# Minibinder design against an Actinomycetes tetratricopeptide repeat protein

Target, a tetratricopeptide repeat protein from Actinomycetes (possibly a single domain): MGAIAGAEQLLTDQLRLLGADHSDTLINRGNLAAWRGDSGDPAGAVAACEQLLADQLRILGPDHPDTLKVRANLAMSRGQVGDPAGAVAAFEQLLVDRGRILGPEHPSTALTRKHLAHWQRRVPPR

Starting binder: MKAELFERIARRYGSPEFERAVERRAAELDRMTPDEFLEAAYRLIKEGARSGTISLRQANRISTAAFALRRELKIANGDLDEPFSFEIIDRR

Computed backbone of the complex, before any changes:
Amino acid sequence: MGAIAGAEQLLTDQLRLLGADHSDTLINRGNLAAWRGDSGDPAGAVAACEQLLADQLRILGPDHPDTLKVRANLAMSRGQVGDPAGAVAAFEQLLVDRGRILGPEHPSTALTRKHLAHWQRRVPPR
Amino acid sequence: MKAELFERIARRYGSPEFERAVERRAAELDRMTPDEFLEAAYRLIKEGARSGTISLRQANRISTAAFALRRELKIANGDLDEPFSFEIIDRR
């Protein structure tokens, strides 16, 4: 019963008291998804990021920094579950958007470039 | 060292009572691996929220900071590579 169980309990309380659309609830959902991925559960991270991203697009919009971070985490998770081509496609799109929104030299844009290169090397040659 | 960093998190985002709870476990926390530390930190946070020592908003902020600290400790230990880590959503 790891620390993820404690975080899930906290999320349950947030949903009951604050509602699913509250900014603190969205932040906790995102970080729990990231933690799942860091802890060897990238499939769980994919599922959580997909659900969260849909809500973030509706509530925060496509250009919000938190939306962009969840897109990055979803792309990472997809690569880790064995879809490096999907990860590449997602990081390519994210790189364009982060370059436009934050600038080509922004640290988040640079990080996206690093992740893209990582997954490009893992796409099997045809 | 990780206990001192977590005590600073508890002071910044929590309450005096929560900070004292962390201080009482400082020696134990410092002997833990980063993953064990995060589990213990989340137990303290959950207990604080249930008891009312910290609010749910405070619990979320402390949880985010504790997760970030655990990641930094794993990177320092060579157990996690920074360029391939998941991004953390920070409160501003």

All structures and outcomes here were predicted computationally, and none was checked by experiment.

## Helices 3 and 4 and the C-terminal loop

The first candidate made two changes to the starting binder, Leu56Lys/Phe86His. Leu56, in helix 4, had rested against target Asp13, Gln14, Leu17 and Leu18. Phe86, in the C-terminal loop, had sat among target Ala34, Gly37, Asp38, Asn73, Met76, Ser77 and Gln80. The pair ranked worse, and the start remained the baseline. The model could not place this binder with confidence. Making two hydrophobic contacts polar probably weakened the packing, though either change could have been responsible.

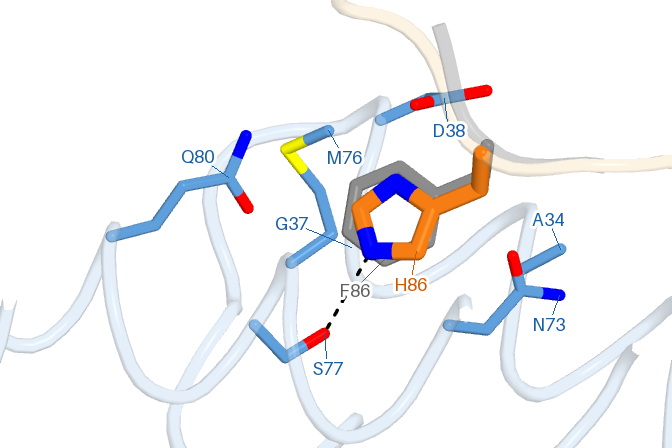
Phe86His among target Ala34, Asp38, Asn73 and Met76, with the old side chain gray, the new one orange and target residues blue. In every panel, a dashed line is a polar contact in that particular model; a bond that most other predictions lack is treated as absent in the text.

Glu39Ile altered a helix 3 residue that touched target Gly2 and Ala3. It was predicted to be harmless but no help, and was not kept. Isoleucine held only the Ala3 contact, suggesting that this edge of the interface did not need a charge.

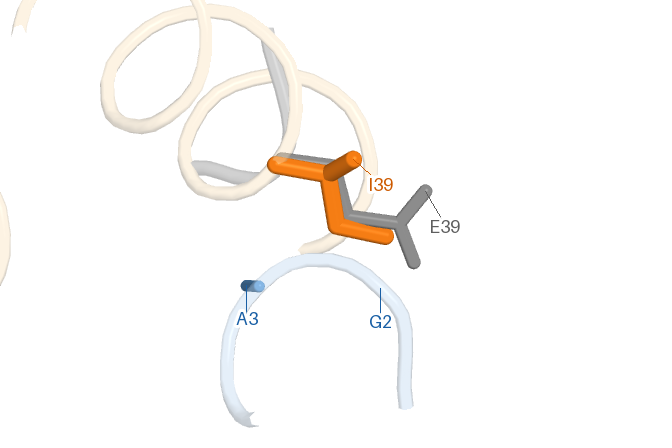
Glu39Ile beside target Gly2 and Ala3.

Phe86Leu put a smaller side chain into the pocket around target Ala34 and Met76. The ranking hardly moved, so phenylalanine stayed. Leucine packed against target Ala34, Gly37, Asn73 and Met76 and made a backbone hydrogen bond to Asp38, but lost Ser77 and Gln80. A hydrophobic group without a ring apparently sufficed.

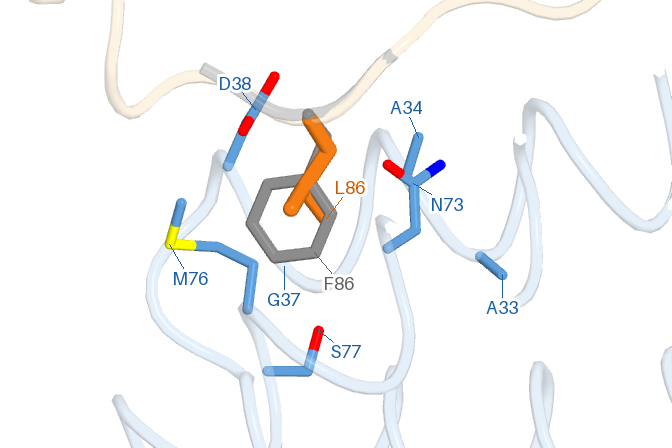
Phe86Leu with target Ala34, Gly37, Asp38, Asn73 and Met76.

In helix 3, Leu38Met replaced a residue lying against target Trp35. The predicted effect was neutral, and the baseline stood. Methionine covered the same ring, as might be expected of a similarly sized nonpolar residue, and binder Leu80 came into contact with target Asp38.

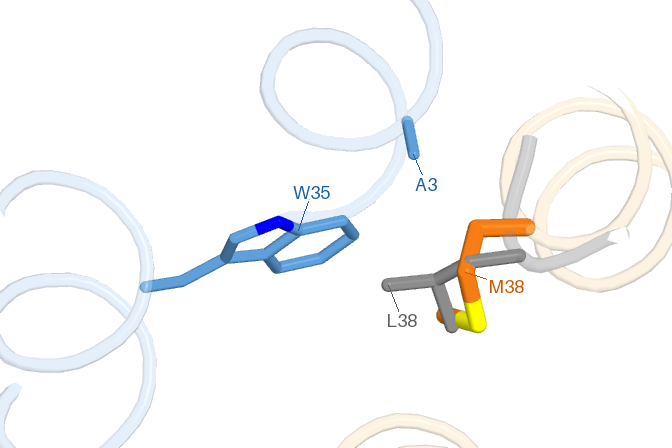
Leu38Met near target Ala3 and Trp35.

## The loop near target His118 and the face of helix 3

Pro83Asp/Phe84Glu changed adjacent loop residues. The backbone of Pro83 had hydrogen-bonded to target His115, and Phe84 had leaned on target His118. By the model, this candidate was more likely to bind, and it became the baseline.

Asp83 formed a salt bridge with target Lys114 and touched His118. Glu84 packed against target Met76, His118 and Trp119 and hydrogen-bonded to Gln80 and His118. Acidic side chains plausibly suited this patch of basic residues and hydrogen-bond donors, although neither change was tried alone.

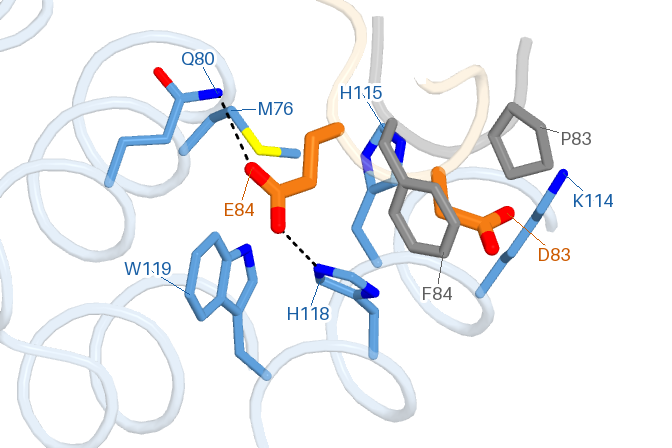
Pro83Asp/Phe84Glu facing target Gln80, Lys114, His115, His118 and Trp119.

Asp35Lys reversed the charge of a helix 3 residue that only grazed target Ala3. It was predicted to be harmful and was dropped. Lysine found no stable partner. Nearby, binder Leu38 lost target Trp35, Glu39 lost Ala3, and Tyr42 traded Ala7 for Ala3. The cost may therefore have come from a shift in how the helix sat.

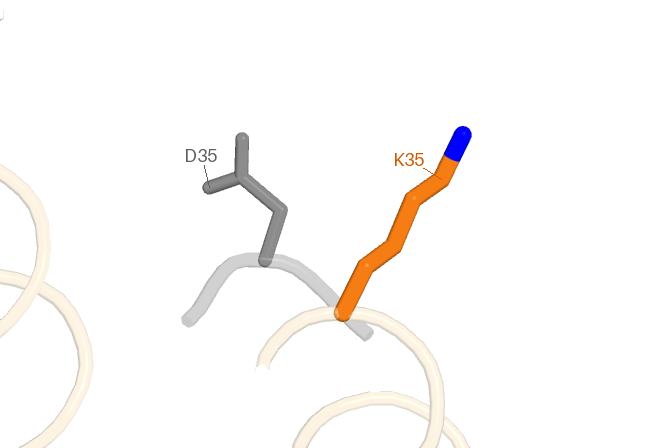
Asp35Lys, with the old binder laid onto the new pose and no target residue close enough to draw.

Further along helix 3, Lys46Ala shortened a side chain that packed against target Gln9. The predicted effect was positive, and the change joined the baseline. Alanine still reached Gln9, while binder Glu39 gained hydrogen bonds to the backbone of target Ile4 and Ala5, and binder Ala59 met target Leu10. Binder Arg91 lost its salt bridge to target Asp24. A small, helix-favoring residue may have let the helices settle together more comfortably.

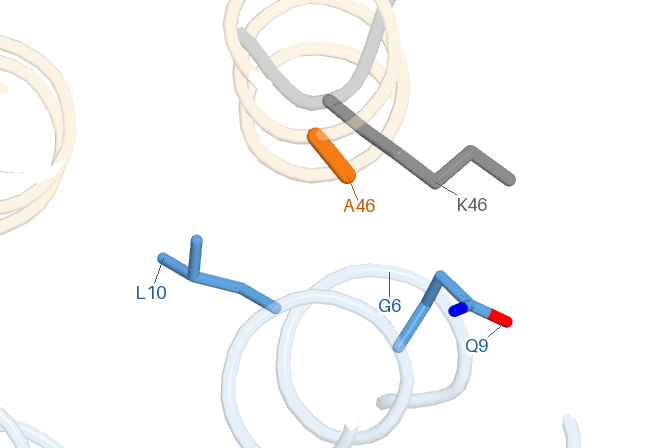
Lys46Ala opposite target Gly6, Gln9 and Leu10.

Glu39Ile was then tried on this baseline, where the glutamate touched target Ala3, Ile4 and Ala5 and hydrogen-bonded to the backbone from Ile4 to Gly6. The candidate ranked about level and was set aside. Isoleucine packed against target Ala3 and Trp35, while salt bridges appeared from binder Glu84 to target Arg122 and from binder Arg91 to target Asp24. The lost hydrogen bonds were apparently dispensable or compensated.

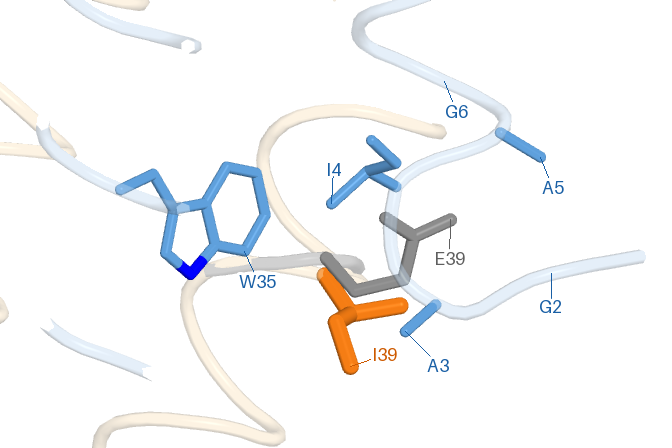
Glu39Ile with target Gly2 through Gly6 and Trp35.

## Helix 4 and the flanking contacts

Arg57His changed a helix 4 residue that formed a salt bridge with target Asp24. The model rated binding about equally likely, so arginine remained. Histidine hydrogen-bonded to the same aspartate, suggesting that a full positive charge was unnecessary, while binder Glu39 lost its bonds to target Ile4 and Ala5.

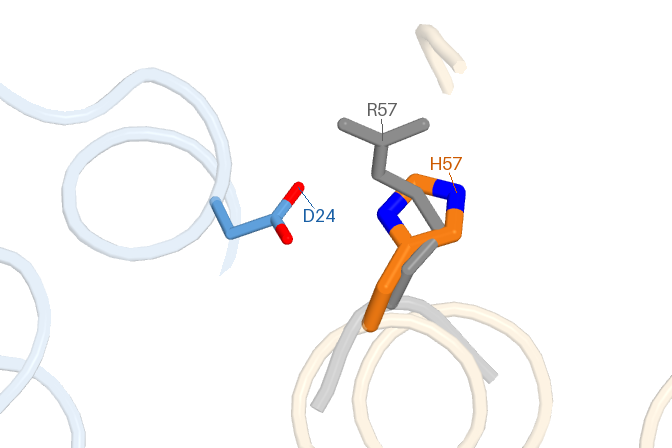
Arg57His next to target Asp24.

Leu38Tyr/Glu84Trp introduced aromatic rings at separate sites. Leu38 had lain on target Trp35, and Glu84 had engaged target Met76, Gln80, His118 and Trp119. The predicted effect was negative, and both changes were discarded. Tyr38 retained Trp35, but Trp84 touched only His118, and binder Glu39 and Asn60 also lost hydrogen bonds. Losing the glutamate's polar network was a plausible cause, though the tyrosine could have contributed.

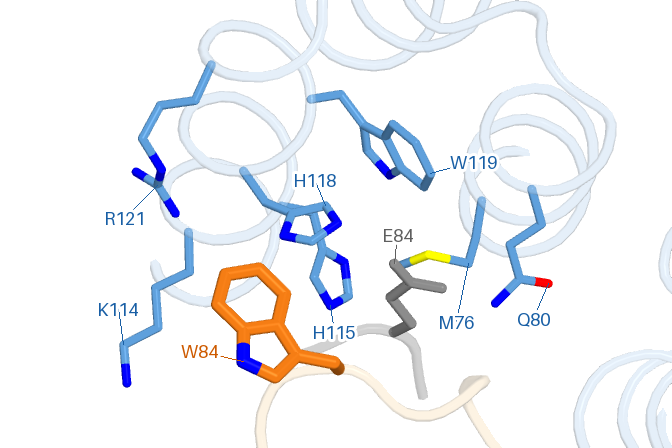
Glu84Trp near target Met76, Gln80, His118 and Trp119.

Next came Asn60Asp/Arg92Met. Asn60, in helix 4, had hydrogen-bonded to target Gln14 and the backbone of Asp24, while the terminal Arg92 had no lasting target contact. This candidate ranked worse and was not adopted. Asp60 kept the Gln14 bond but lost the backbone bond and placed a negative charge close to Asp24. Met92 also found no partner, so position 60 was the likelier, though unproven, source of the penalty.

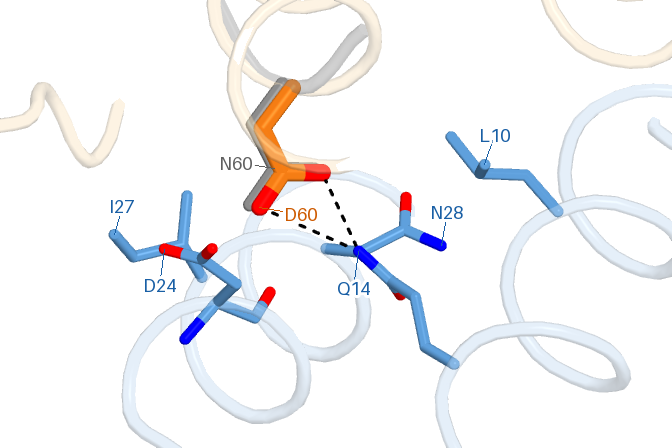
Asn60Asp among target Leu10, Gln14, Asp24, Ile27 and Asn28.

Arg70His replaced a helix 4 residue with a salt bridge to target Asp38 and a hydrogen bond to Ser39. It was predicted to make little difference, and the baseline held. Histidine merely brushed target Trp35, while binder Phe86 picked up target Ala45. The arginine's polar contacts seemed to contribute little.

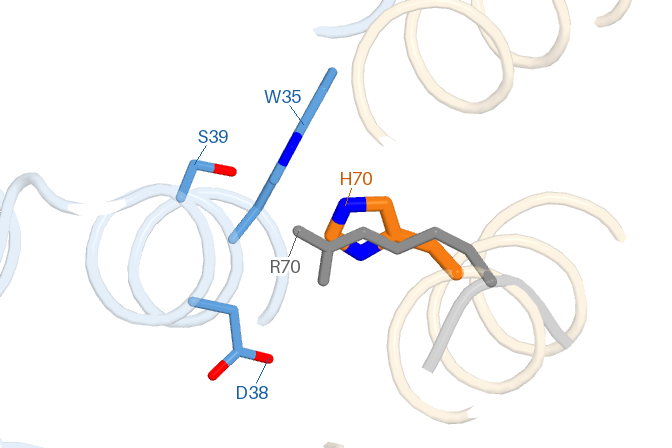
Arg70His with target Trp35, Asp38 and Ser39.

Arg57Glu reversed the charge facing the arginine's salt-bridge partner, target Asp24. The predicted effect was negligible, and the change was not retained. Glutamate made only slight contact with Asp24, and binder Asn60 lost its bond to target Gln14. As with histidine, the salt bridge appeared optional, perhaps because this position left room to avoid repulsion.

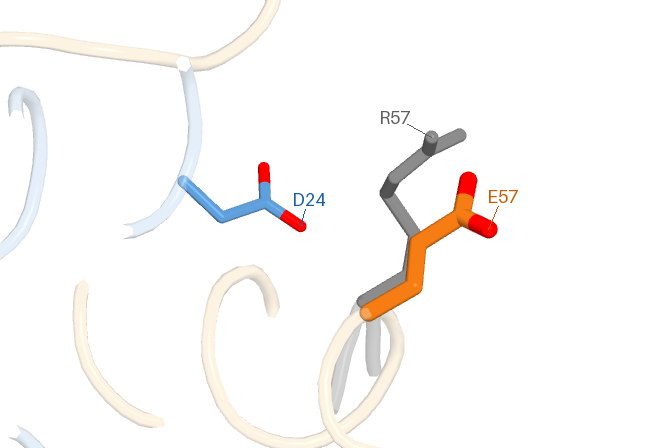
Arg57Glu near target Asp24.

## Loop position 87 and the contacts around target Trp35

Leu38Met/Glu87Tyr paired the earlier substitution against target Trp35 with a loop change. Glu87 had formed a salt bridge with target Arg98, packed against Lys69, Ala72 and Leu111, and bonded to Asn73 through its backbone. By the model the pair was less likely to bind, and it was left behind.

Met38 stayed on Trp35. Tyr87 added packing against target Arg98 and His115, but the salt bridge became a hydrogen bond, and binder Ile88 lost its backbone bond to target Lys69. Since Leu38Met alone had been harmless on the starting binder, the tyrosine was the more probable cause.

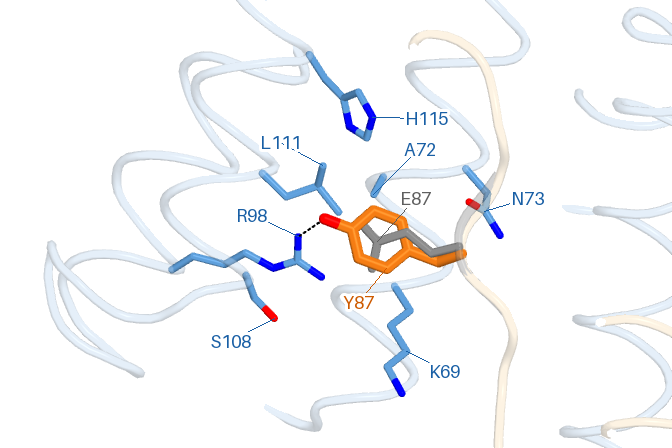
Glu87Tyr among target Lys69, Asn73, Arg98, Leu111 and His115.

Tyr42Trp/Asn60Pro changed both helices. Tyr42, in helix 3, had packed against target Gly6, Ala7 and Trp35, while Asn60 had bonded to target Gln14 and Asp24. The combination was predicted to be harmful, so the baseline was unchanged. Trp42 lost Gly6, Pro60 touched Asp24 without hydrogen bonding, and binder Arg57 lost its salt bridge. Proline may have distorted helix 4, or tryptophan may have been too bulky.

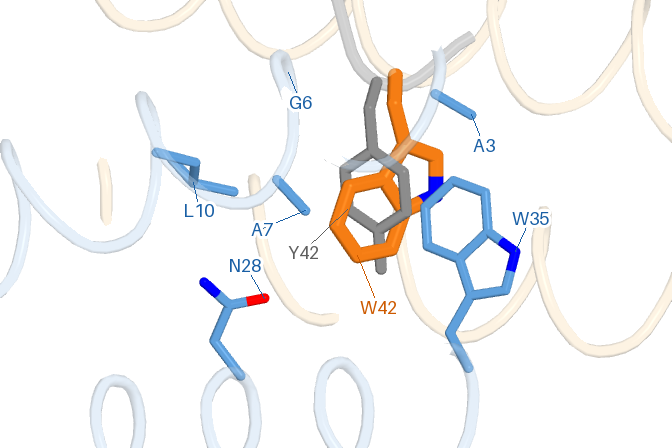
Tyr42Trp beside target Gly6, Ala7, Leu10 and Trp35.

Tyr42Gln exchanged the same ring, which contacted target Gly6, Ala7 and Trp35, for a flexible polar side chain. It ranked far better and became the baseline. Glutamine kept Gly6 and Ala7 but no longer touched Trp35. Binder Leu38 gained target Ile4, Ala46 gained Gly6, and Phe67 gained Ala7, while Glu39 lost contacts with the target's N-terminus. Removing the ring may have allowed closer packing against the target's first helix, although the contacts alone did not explain so large a gain.

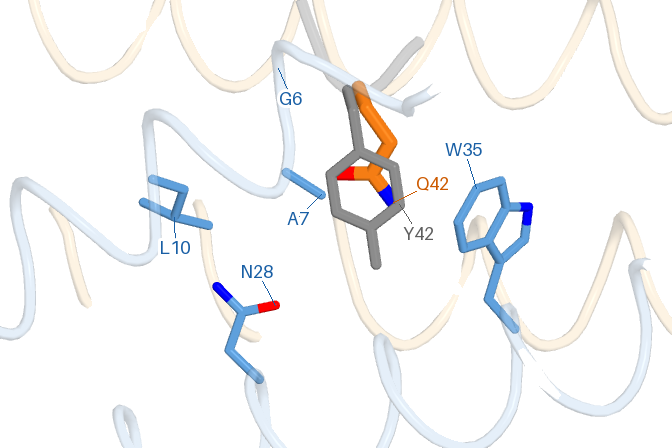
Tyr42Gln beside target Gly6, Ala7, Leu10 and Trp35.

## The whole interface

The best design carried Tyr42Gln/Lys46Ala/Pro83Asp/Phe84Glu. It ranked far better than the start, and its interface was predicted with confidence.

Final binder: MKAELFERIARRYGSPEFERAVERRAAELDRMTPDEFLEAAQRLIAEGARSGTISLRQANRISTAAFALRRELKIANGDLDEDESFEIIDRR

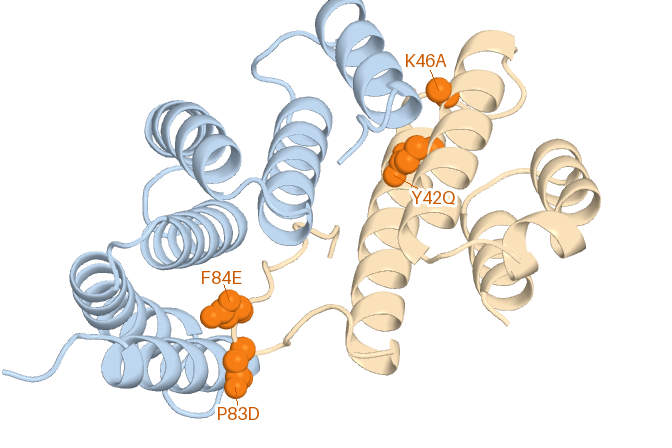
The final complex, with the target pale blue, the binder pale orange and the side chains that differ from the start as orange spheres.

## What this target wants

On helix 3, the predictions favored less bulk opposite target Gly6, Ala7 and Gln9, with glutamine at binder position 42 and alanine at 46. Leucine or methionine at 38 suited target Trp35. On helix 4, the preferred design kept Leu56 against target Leu17 and Leu18, Asn60 between target Gln14 and Asp24, and Phe67 against target Trp35.

In the loop, the predictions favored Asp83 and Glu84 together, facing target Lys114, His118 and Arg122, along with Glu87 at target Arg98. Position 86 accepted either phenylalanine or leucine in the pocket by target Ala34 and Met76. Backbone hydrogen bonds from binder residues 87 to 89 tied the loop to target Asn73, Lys69 and Asn31. Binder positions 39, 57 and 70 tolerated the substitutions tried.

The predictions argued against lysine at binder position 35. With less certainty, because each came in a pair, they also disfavored Lys56 or His86, tryptophan at 42 or 84, aspartate or proline at 60, and tyrosine at 38 or 87.